Client: What surface does this nanobody cover on its target, the Immunity MXAN-0049 protein domain-containing protein from Bacteroidota?

The target sequence is: MNYFLTIKHKSNYPLKYGLQNKVNGSWLGVGRFVKENTDSVLIYEDAANSKVSYEDLIRQDVIETVGGGLLISERFKDLITAHFKSDVQMLSTAFTYQGILNSSYVALNVFNKVECYDLDKSAYTKHPVDNSLKFTQTVLQTTPLEEYGFEYNVVRSQEDNKIVVSELFKSLVEAAKINGVGFKK

The starting nanobody is: EVQLVESGGGLVKPGGSLRLSCAASGFTLGDYFMAWFRQAPGKEREFVSAILPDGVTSYADSVKGRFTISRDNAKNSLYLQMNSLRAEDTAVYYCAARDFYKTRGIRGSFDVWGQGTLVTVSS

Computed backbone of the complex, before any changes:
């Protein structure tokens, strides 16, 4: 059984991706592997549009950003590292929020793409020029997330780039009480 | 122009070895999910081996332990070392890149292909 990973949080994008970063921030949103120079620390800045206190911000296990994908807390990073280390890329970050520096979060890059949808049960139209699919209803395949002998627990759908996770991923994340995420069929 | 060009095929005896090469031009090979496929006469094209951008590899069961995929980013090239060759390894071998064009989605797994190189395993 597979699930869409959804982000549940109450903040209004408190952080934005810094323009000084060498890594293109859009790659973290679409899941493109960052090949070289992973020693660089990605800088995020205060977006100056959130009422969340610093203390409430750092209680979040997942922070959505403007233009720089998802940041995850140290404990969520440790969970993924313990069980799914080969499925994702994690990049070092630092941010300043309300004048306070934090470097305990990492950027999560989900870069493996797998066909995730049951097309017979899903509703979609095909773009006439590039053959891309526009879904009005999605049904996930119930089979394991695998392709060409690679087996995964967290991927991006090749069809529309959404993050899809296994039952095992869901179970471990729920058992650890990771906040700010949900799971939808 | 974007190209993949295979070389290194030829005639080899059973139990022998060959090393196939695939040179990429017009793009950086190491950024992509790269694979080798093969097609024997009268059969459908089948998966042989793949390498992900982070260097993780996979092999079809029929070639595990005998074939090794690798790449050299400085030479922008993909390789397939084939050892302990058997008659059933006779095929045209292709290298391919995944998701290079914007045709990604449900239908387009691999969308840049080389012309192929023939490997014949015969006594």
């Amino acid at each position: 059984m597979n699930y869409f990973l959804t982000i549940k949080h109450k903040s209004n994008y408190p952080l934005k991706y810094g323009l000084q970063n060498k890594v293109n921030g859009s790659w973290l949103g679409v899941g493109r592997f960052v090949k070289e120079n992973t020693d660089s620390v990605l800088i995020y800045e205060d977006a100056a549009n959130s009422k969340v206190s610093y203390e409430d911000l750092i209680r979040q296990d997942v922070i959505e950003t403007v233009g720089g994908g998802l940041l995850i807390s140290e404990r969520f990073k440790d969970l993924i590292t313990a069980h799914f280390k080969s499925d994702v890329q994690m990049l070092s970050t630092a941010f300043t929020y309300q004048g306070i520096l934090n470097s305990s979060y990492v950027a999560l890059n989900v870069f493996n793409k797998v066909e995730c949808y049951d097309l017979d049960k899903s509703a979609y139209t095909k773009h006439p020029v590039d053959n891309s699919l526009k879904f009005t209803q999605t049904v996930l395949q119930t089979t394991p997330l695998e392709e060409y002998g690679f087996e995964y627990n967290v991927v991006r759908s090749q069809e529309d780039n959404k993050i899809v996770v296994s039952e095992l991923f869901k179970s471990l994340v729920e058992a650890a009480k990771i906040n700010g995420v949900g799971f939808k069929k | 122009e974007v190209q993949l060009v295979e070389s290194g095929g030829g005639l080899v005896k059973p139990g022998g070895s060959l090393r196939l090469s695939c040179a990429a031009s017009g793009f950086t090979l190491g950024d992509y999910f790269m694979a080798w496929f093969r097609q024997a006469p009268g059969k459908e094209r089948e998966f042989v081996s793949a390498i992900l951008p982070d260097g993780v590899t996979s092999y079809a069961d029929s070639v595990k332990g005998r074939f090794t995929i690798s790449r050299d980013n400085a030479k922008n090239s993909l390789y397939l070392q084939m050892n302990s060759l058997r008659a059933e390894d006779t095929a045209v071998y292709y290298c391919a890149a995944r998701d290079f064009y914007k045709t990604r989605g449900i239908r387009g797994s691999f969308d840049v292909w080389g012309q192929g190189t023939l490997v014949t395993v015969s006594s």

Consultant: Mostly loops. The target's Tyr148 and Phe150 lie against the binder's framework and CDRs, its Phe33 and Phe111 meet CDR2, and its Glu147 and Gln158 make polar contacts with CDR3. Numbering runs sequentially along each chain, not by an antibody scheme. Every structure and change in binding here comes from computation, not measurement.

Client: What happens with binder leucine 52 to glutamate and aspartate 54 to asparagine?

Consultant: In CDR2, Leu52 rests on the target's Phe150, and Asp54 on its Phe33 and Phe111. The mutant is predicted to bind worse, so the start remains our working design. No reliable pose emerges. A charge beside Phe150 may be costly, but this pair cannot separate the mutations.

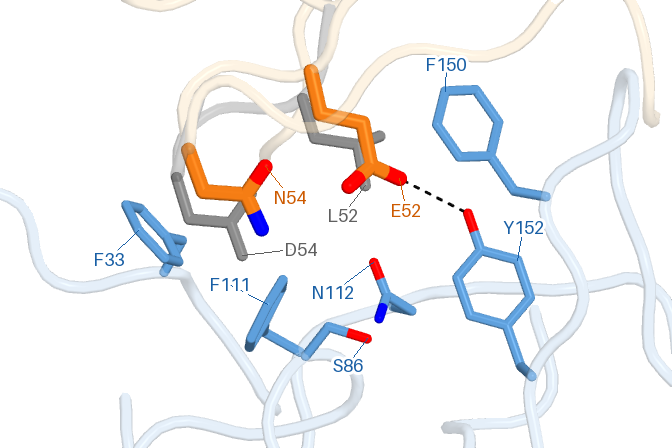
Leucine 52 to glutamate and aspartate 54 to asparagine near target Phe33, Phe111 and Phe150, with old side chains gray, new ones orange and target residues blue. Throughout, dashed lines are the polar contacts of just the one model drawn; a bond that most other predictions lack is treated as absent in the text.

Client: And serine 58 to valine?

Consultant: Ser58, in CDR2, hydrogen-bonds to the backbone of target Tyr148 and touches Phe150. Predicted affinity falls sharply. The pose is uncertain, but valine has no hydroxyl, so losing that bond is a likely cause.

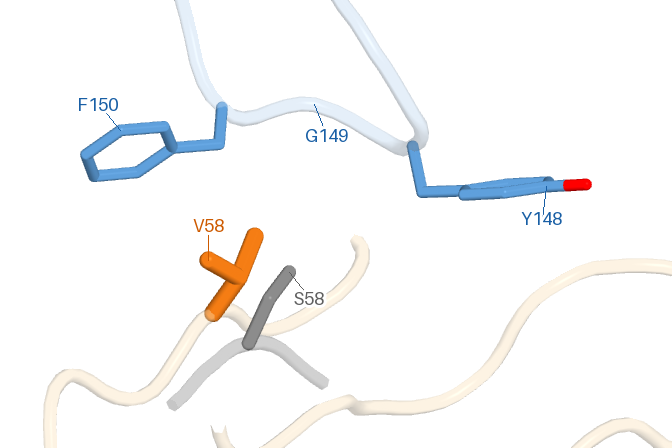
Serine 58 to valine beside target Tyr148, Gly149 and Phe150.

Client: What about threonine 57 to leucine with phenylalanine 110 to isoleucine?

Consultant: Thr57 in CDR2 only grazes target Phe150, while Phe110 in CDR3 sits against target Tyr148. This is expected to be a weaker binder. Its contacts are unresolved; isoleucine may fit Tyr148 less well than a flat ring does, though either mutation could be responsible.

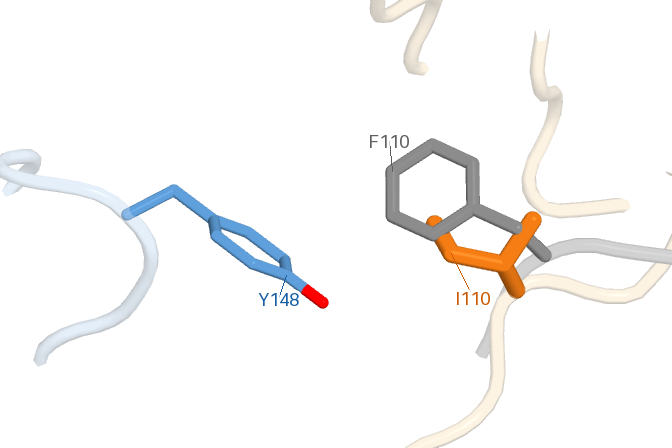
Phenylalanine 110 to isoleucine beside target Tyr148.

Client: How does serine 58 to arginine fare?

Consultant: It replaces the hydroxyl bonded to the target's Tyr148 backbone, and is expected to reduce affinity. There is no dependable structure. Arginine can donate hydrogen bonds, but is probably too long to stand in for serine.

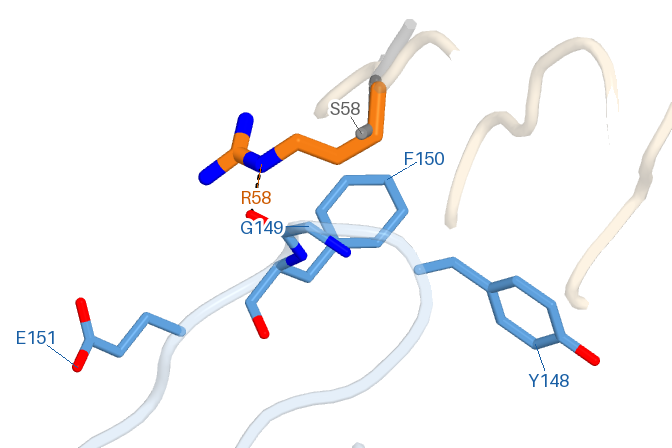
Serine 58 to arginine near target Tyr148, Phe150 and Glu151.

Client: And serine 58 to methionine with glycine 105 to asparagine?

Consultant: Besides that serine against target Tyr148 and Phe150, this changes a CDR3 glycine that brushes target Glu159. The mutant is less likely to bind, by the model, and has no clear placement. All three replacements for Ser58 suggest a need for its small polar side chain, although Asn105 could contribute here.

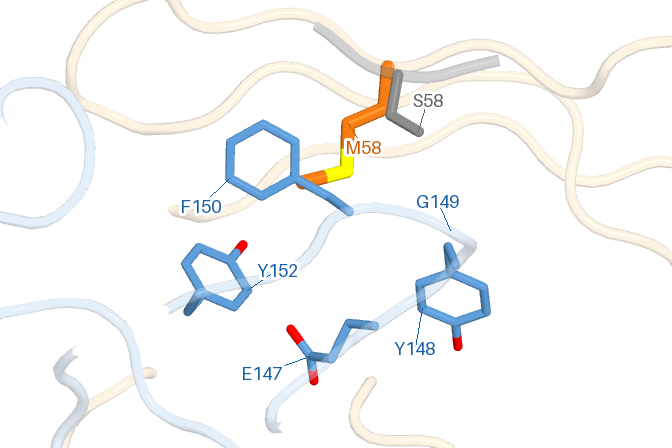
Serine 58 to methionine near target Tyr148, Gly149 and Phe150.

Client: What of alanine 50 to methionine with glycine 105 to threonine?

Consultant: Ala50 in CDR2 contacts target Phe150, and Gly105 just reaches target Glu159. Predicted affinity falls. Methionine might crowd Phe150, but with two mutations and no trustworthy pose, that is conjecture.

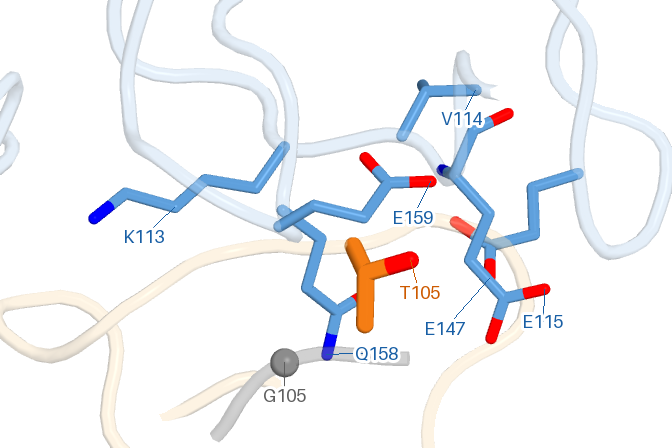
Glycine 105 to threonine, laid onto the earlier design's pose, near target Glu115, Gln158 and Glu159.

Client: And glycine 105 to leucine with phenylalanine 110 to threonine?

Consultant: The glycine skims target Glu159, and the phenylalanine leans on target Tyr148. This mutant is predicted to bind much worse. Its pose is unsettled. Small, polar threonine would plausibly cover Tyr148 poorly, though leucine's share is unknown.

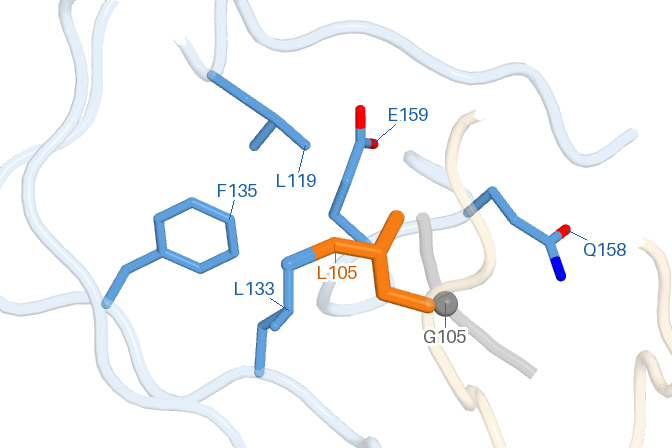
Glycine 105 to leucine near target Leu133, Gln158 and Glu159.

Client: What does valine 56 to arginine do?

Consultant: Val56, in CDR2, lies against target Phe150. The mutation is expected to enhance affinity, and this mutant becomes the working design. Arg56 touches target Ser86 and hydrogen-bonds to its backbone, while binder Gly108 gains a backbone hydrogen bond to target Glu115. Arginine's length and polar tip probably reach a partner that valine cannot.

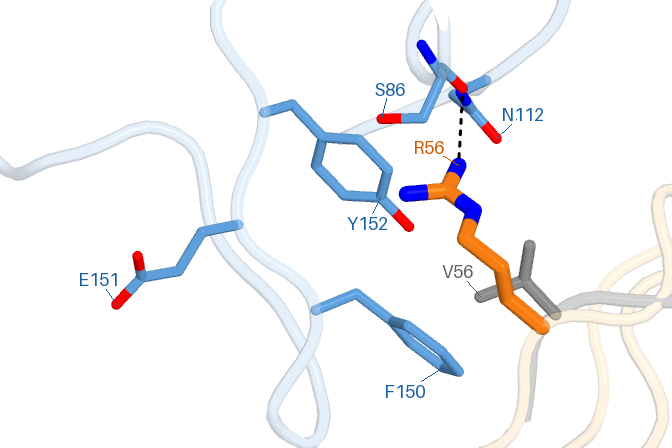
Valine 56 to arginine near target Ser86, Phe150 and Glu151.

Client: From there, what about arginine 104 to serine with glycine 108 to serine?

Consultant: In CDR3, Arg104 rests on target Ser132, and Gly108 makes that bond to Glu115. The pair is predicted to bind worse than the working design. Ser104 only grazes target Ser132 and Glu159, Ser108 has no lasting contact, and binder Asp31 loses a salt bridge to target Arg32. Lost packing or an altered loop shape could be the cause.

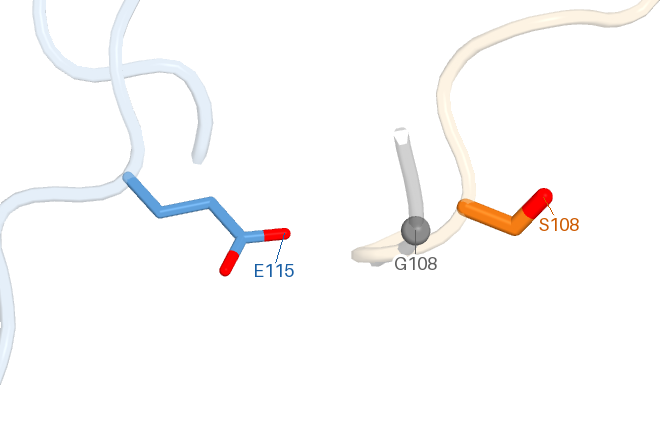
Glycine 108 to serine beside target Glu115.

Client: And arginine 107 to tyrosine with glycine 108 to proline?

Consultant: Arg107 in CDR3 lies on target Leu119 and Leu133, next to Gly108's bond with Glu115. Predicted affinity is about unchanged, so the working design stays. Tyr107 merely brushes target Gln158, and Pro108 holds no steady contact. Binder Ser58 now meets target Gly149, and binder Arg98 bonds to the target's Lys113 backbone, which may offset the losses.

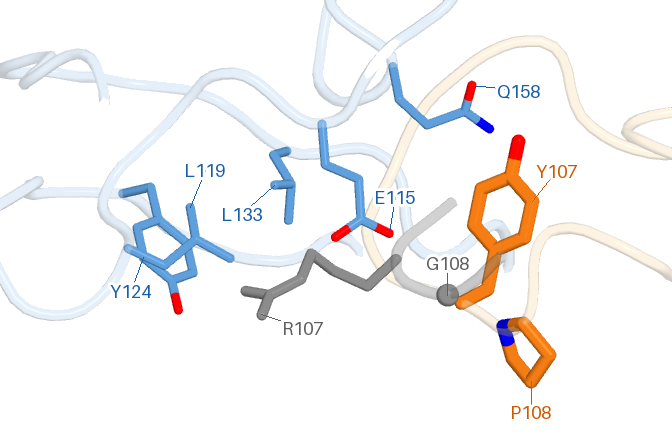
Arginine 107 to tyrosine and glycine 108 to proline near target Glu115, Leu119, Leu133 and Gln158.

Client: How about phenylalanine 110 to tyrosine?

Consultant: That adds a hydroxyl to the ring against target Tyr148. The result is expected to be a far weaker binder, and no reliable pose is found. Perhaps the hydroxyl lacks room or a partner. Together with isoleucine and threonine, it suggests that this site needs both phenylalanine's shape and its nonpolar character.

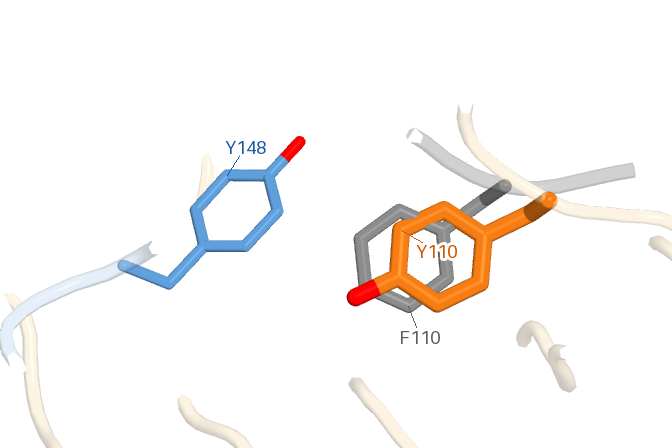
Phenylalanine 110 to tyrosine beside target Tyr148.

Client: What about arginine 56 to tyrosine with lysine 102 to valine?

Consultant: Arg56 touches and bonds to target Ser86, while Lys102 in CDR3 hardly reaches target Lys113. Predicted affinity falls. Tyr56 keeps the Ser86 packing without the hydrogen bond, and Val102 has no stable contact. The binder's Asp31 and Gly108 also lose their links to target Arg32 and Glu115. Losing arginine's bond may matter, though it is not isolated here.

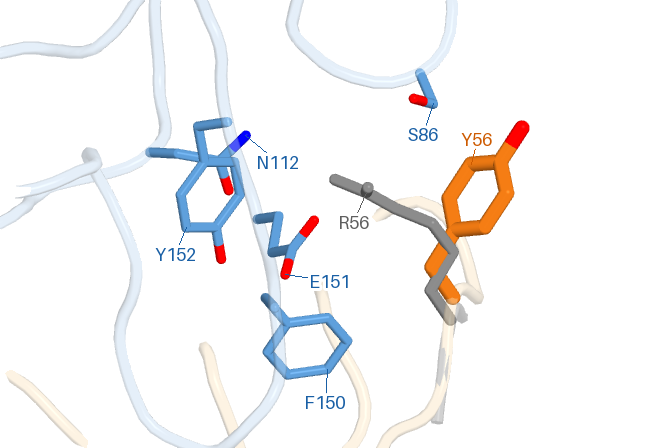
Arginine 56 to tyrosine near target Ser86, Phe150 and Glu151.

Client: And glycine 105 to lysine alone?

Consultant: In the working design, Gly105 lightly touches target Asn131, Ser132, Leu133, Gln158 and Glu159. The mutant is predicted to bind about equally well and is not kept. Lys105 finds no steady partner, perhaps facing solvent. Binder Tyr101 replaces Pro53 against target Phe33, and Arg56 loses its bond to Ser86. So glycine does not appear essential here.

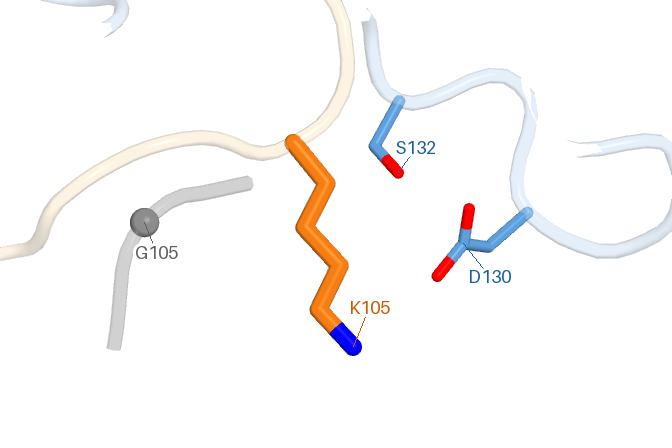
Glycine 105 to lysine near target Asp130 and Ser132, with the old binder laid onto the new pose.

Client: What happens with arginine 98 to histidine?

Consultant: Arg98, in CDR3, forms a salt bridge with target Glu147. By the model, this mutant is far less likely to bind. His98 still hydrogen-bonds to Glu147, but histidine is shorter and mostly neutral, so the charge pairing is probably what counts.

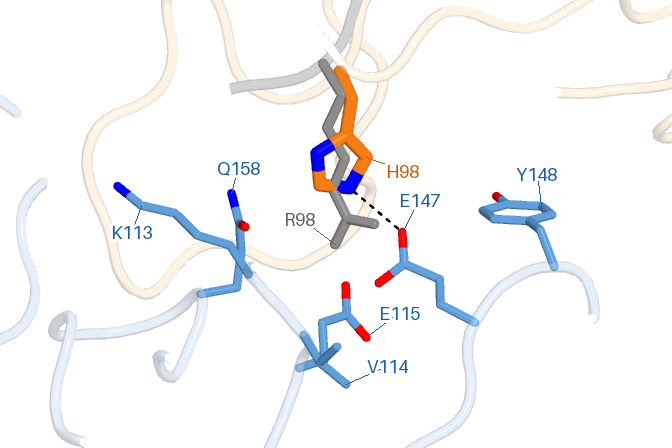
Arginine 98 to histidine near target Glu147, Tyr148 and Gln158.

Client: And arginine 56 to valine with arginine 104 to glycine?

Consultant: These arginines contact the target's Ser86 and Ser132, respectively. Replacing both is expected to reduce affinity greatly, and the new contacts cannot be assigned. Valine at 56 already ranks below arginine on its own; glycine may add to the loss by removing packing or loosening CDR3.

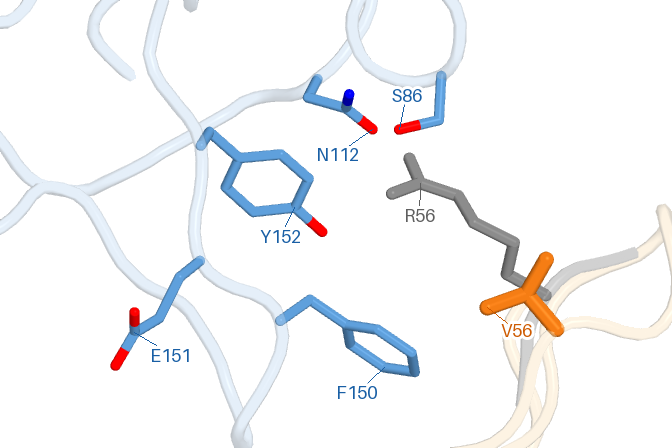
Arginine 56 to valine near target Ser86, Phe150 and Glu151.

Client: What about aspartate 54 to asparagine with isoleucine 106 to phenylalanine?

Consultant: Asp54 lies against target Phe33 and Phe111, and Ile106 in CDR3 just skims target Gln158. Predicted affinity rises greatly, and both mutations enter the working design. Asn54 keeps those aromatic neighbors and hydrogen-bonds to the target's Ser86 backbone, while Phe106 settles on target Asp130 and Ser132. Binder Arg56 gains a salt bridge with target Asp87 and a bond to the Glu151 backbone, and binder Ser58 meets target Gly149.

Asparagine can donate a hydrogen bond where aspartate cannot, and the larger ring may cover more surface, but neither earns the credit alone. Asn54 also appears in the mutant with Glu52, hinting that glutamate is the liability there.

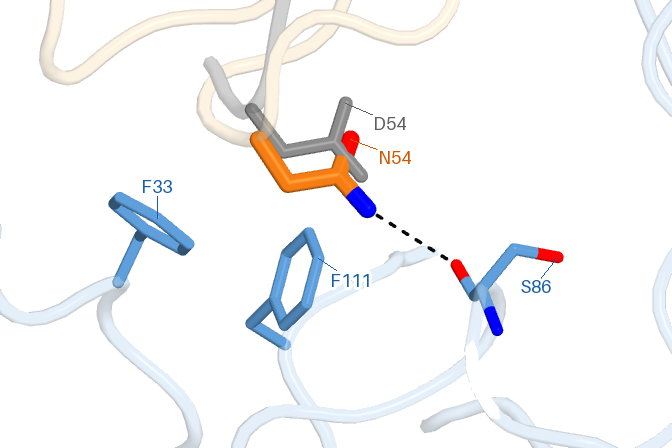
Aspartate 54 to asparagine near target Phe33, Ser86 and Phe111.

Client: Which design ranks highest overall?

Consultant: That one, which is predicted to bind far better than the start and has a confidently modelled interface. It carries aspartate 54 to asparagine, valine 56 to arginine and isoleucine 106 to phenylalanine.

Its sequence is: EVQLVESGGGLVKPGGSLRLSCAASGFTLGDYFMAWFRQAPGKEREFVSAILPNGRTSYADSVKGRFTISRDNAKNSLYLQMNSLRAEDTAVYYCAARDFYKTRGFRGSFDVWGQGTLVTVSS

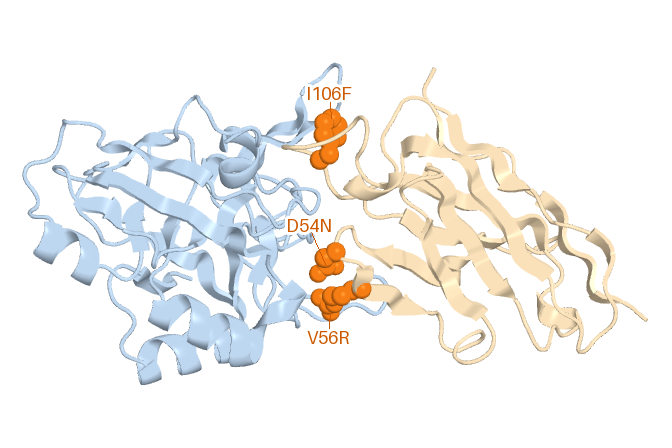
The whole final complex, with the target pale blue, the binder pale orange and side chains that differ from the start as orange spheres.

Client: So what does this target want from a binder?

Consultant: The predictions favor nonpolar cover for its aromatic loop: binder Phe33, Phe37, Phe47 and Phe110 around target Tyr148, and binder Phe33, Ala50 and Leu52 against target Phe150. Beside these, they favor a small hydroxyl at binder position 58 for the Tyr148 backbone, and arginine at 98 for target Glu147.

They also favor arginine at 56, reaching target Ser86 and Asp87, and the combination of a neutral amide at 54 with an aromatic ring at 106. Binder positions 105, 107 and 108 contact the target in the final model, yet tolerate some changes in an earlier working design.

The clearest things to avoid, by the model, are replacing Ser58 with larger side chains, adding a hydroxyl to Phe110, and giving up Arg98's salt bridge. Charge at 52, bulk at 50, smaller residues at 110 and shortening Arg104 also look unfavorable, though that evidence comes only from paired mutations.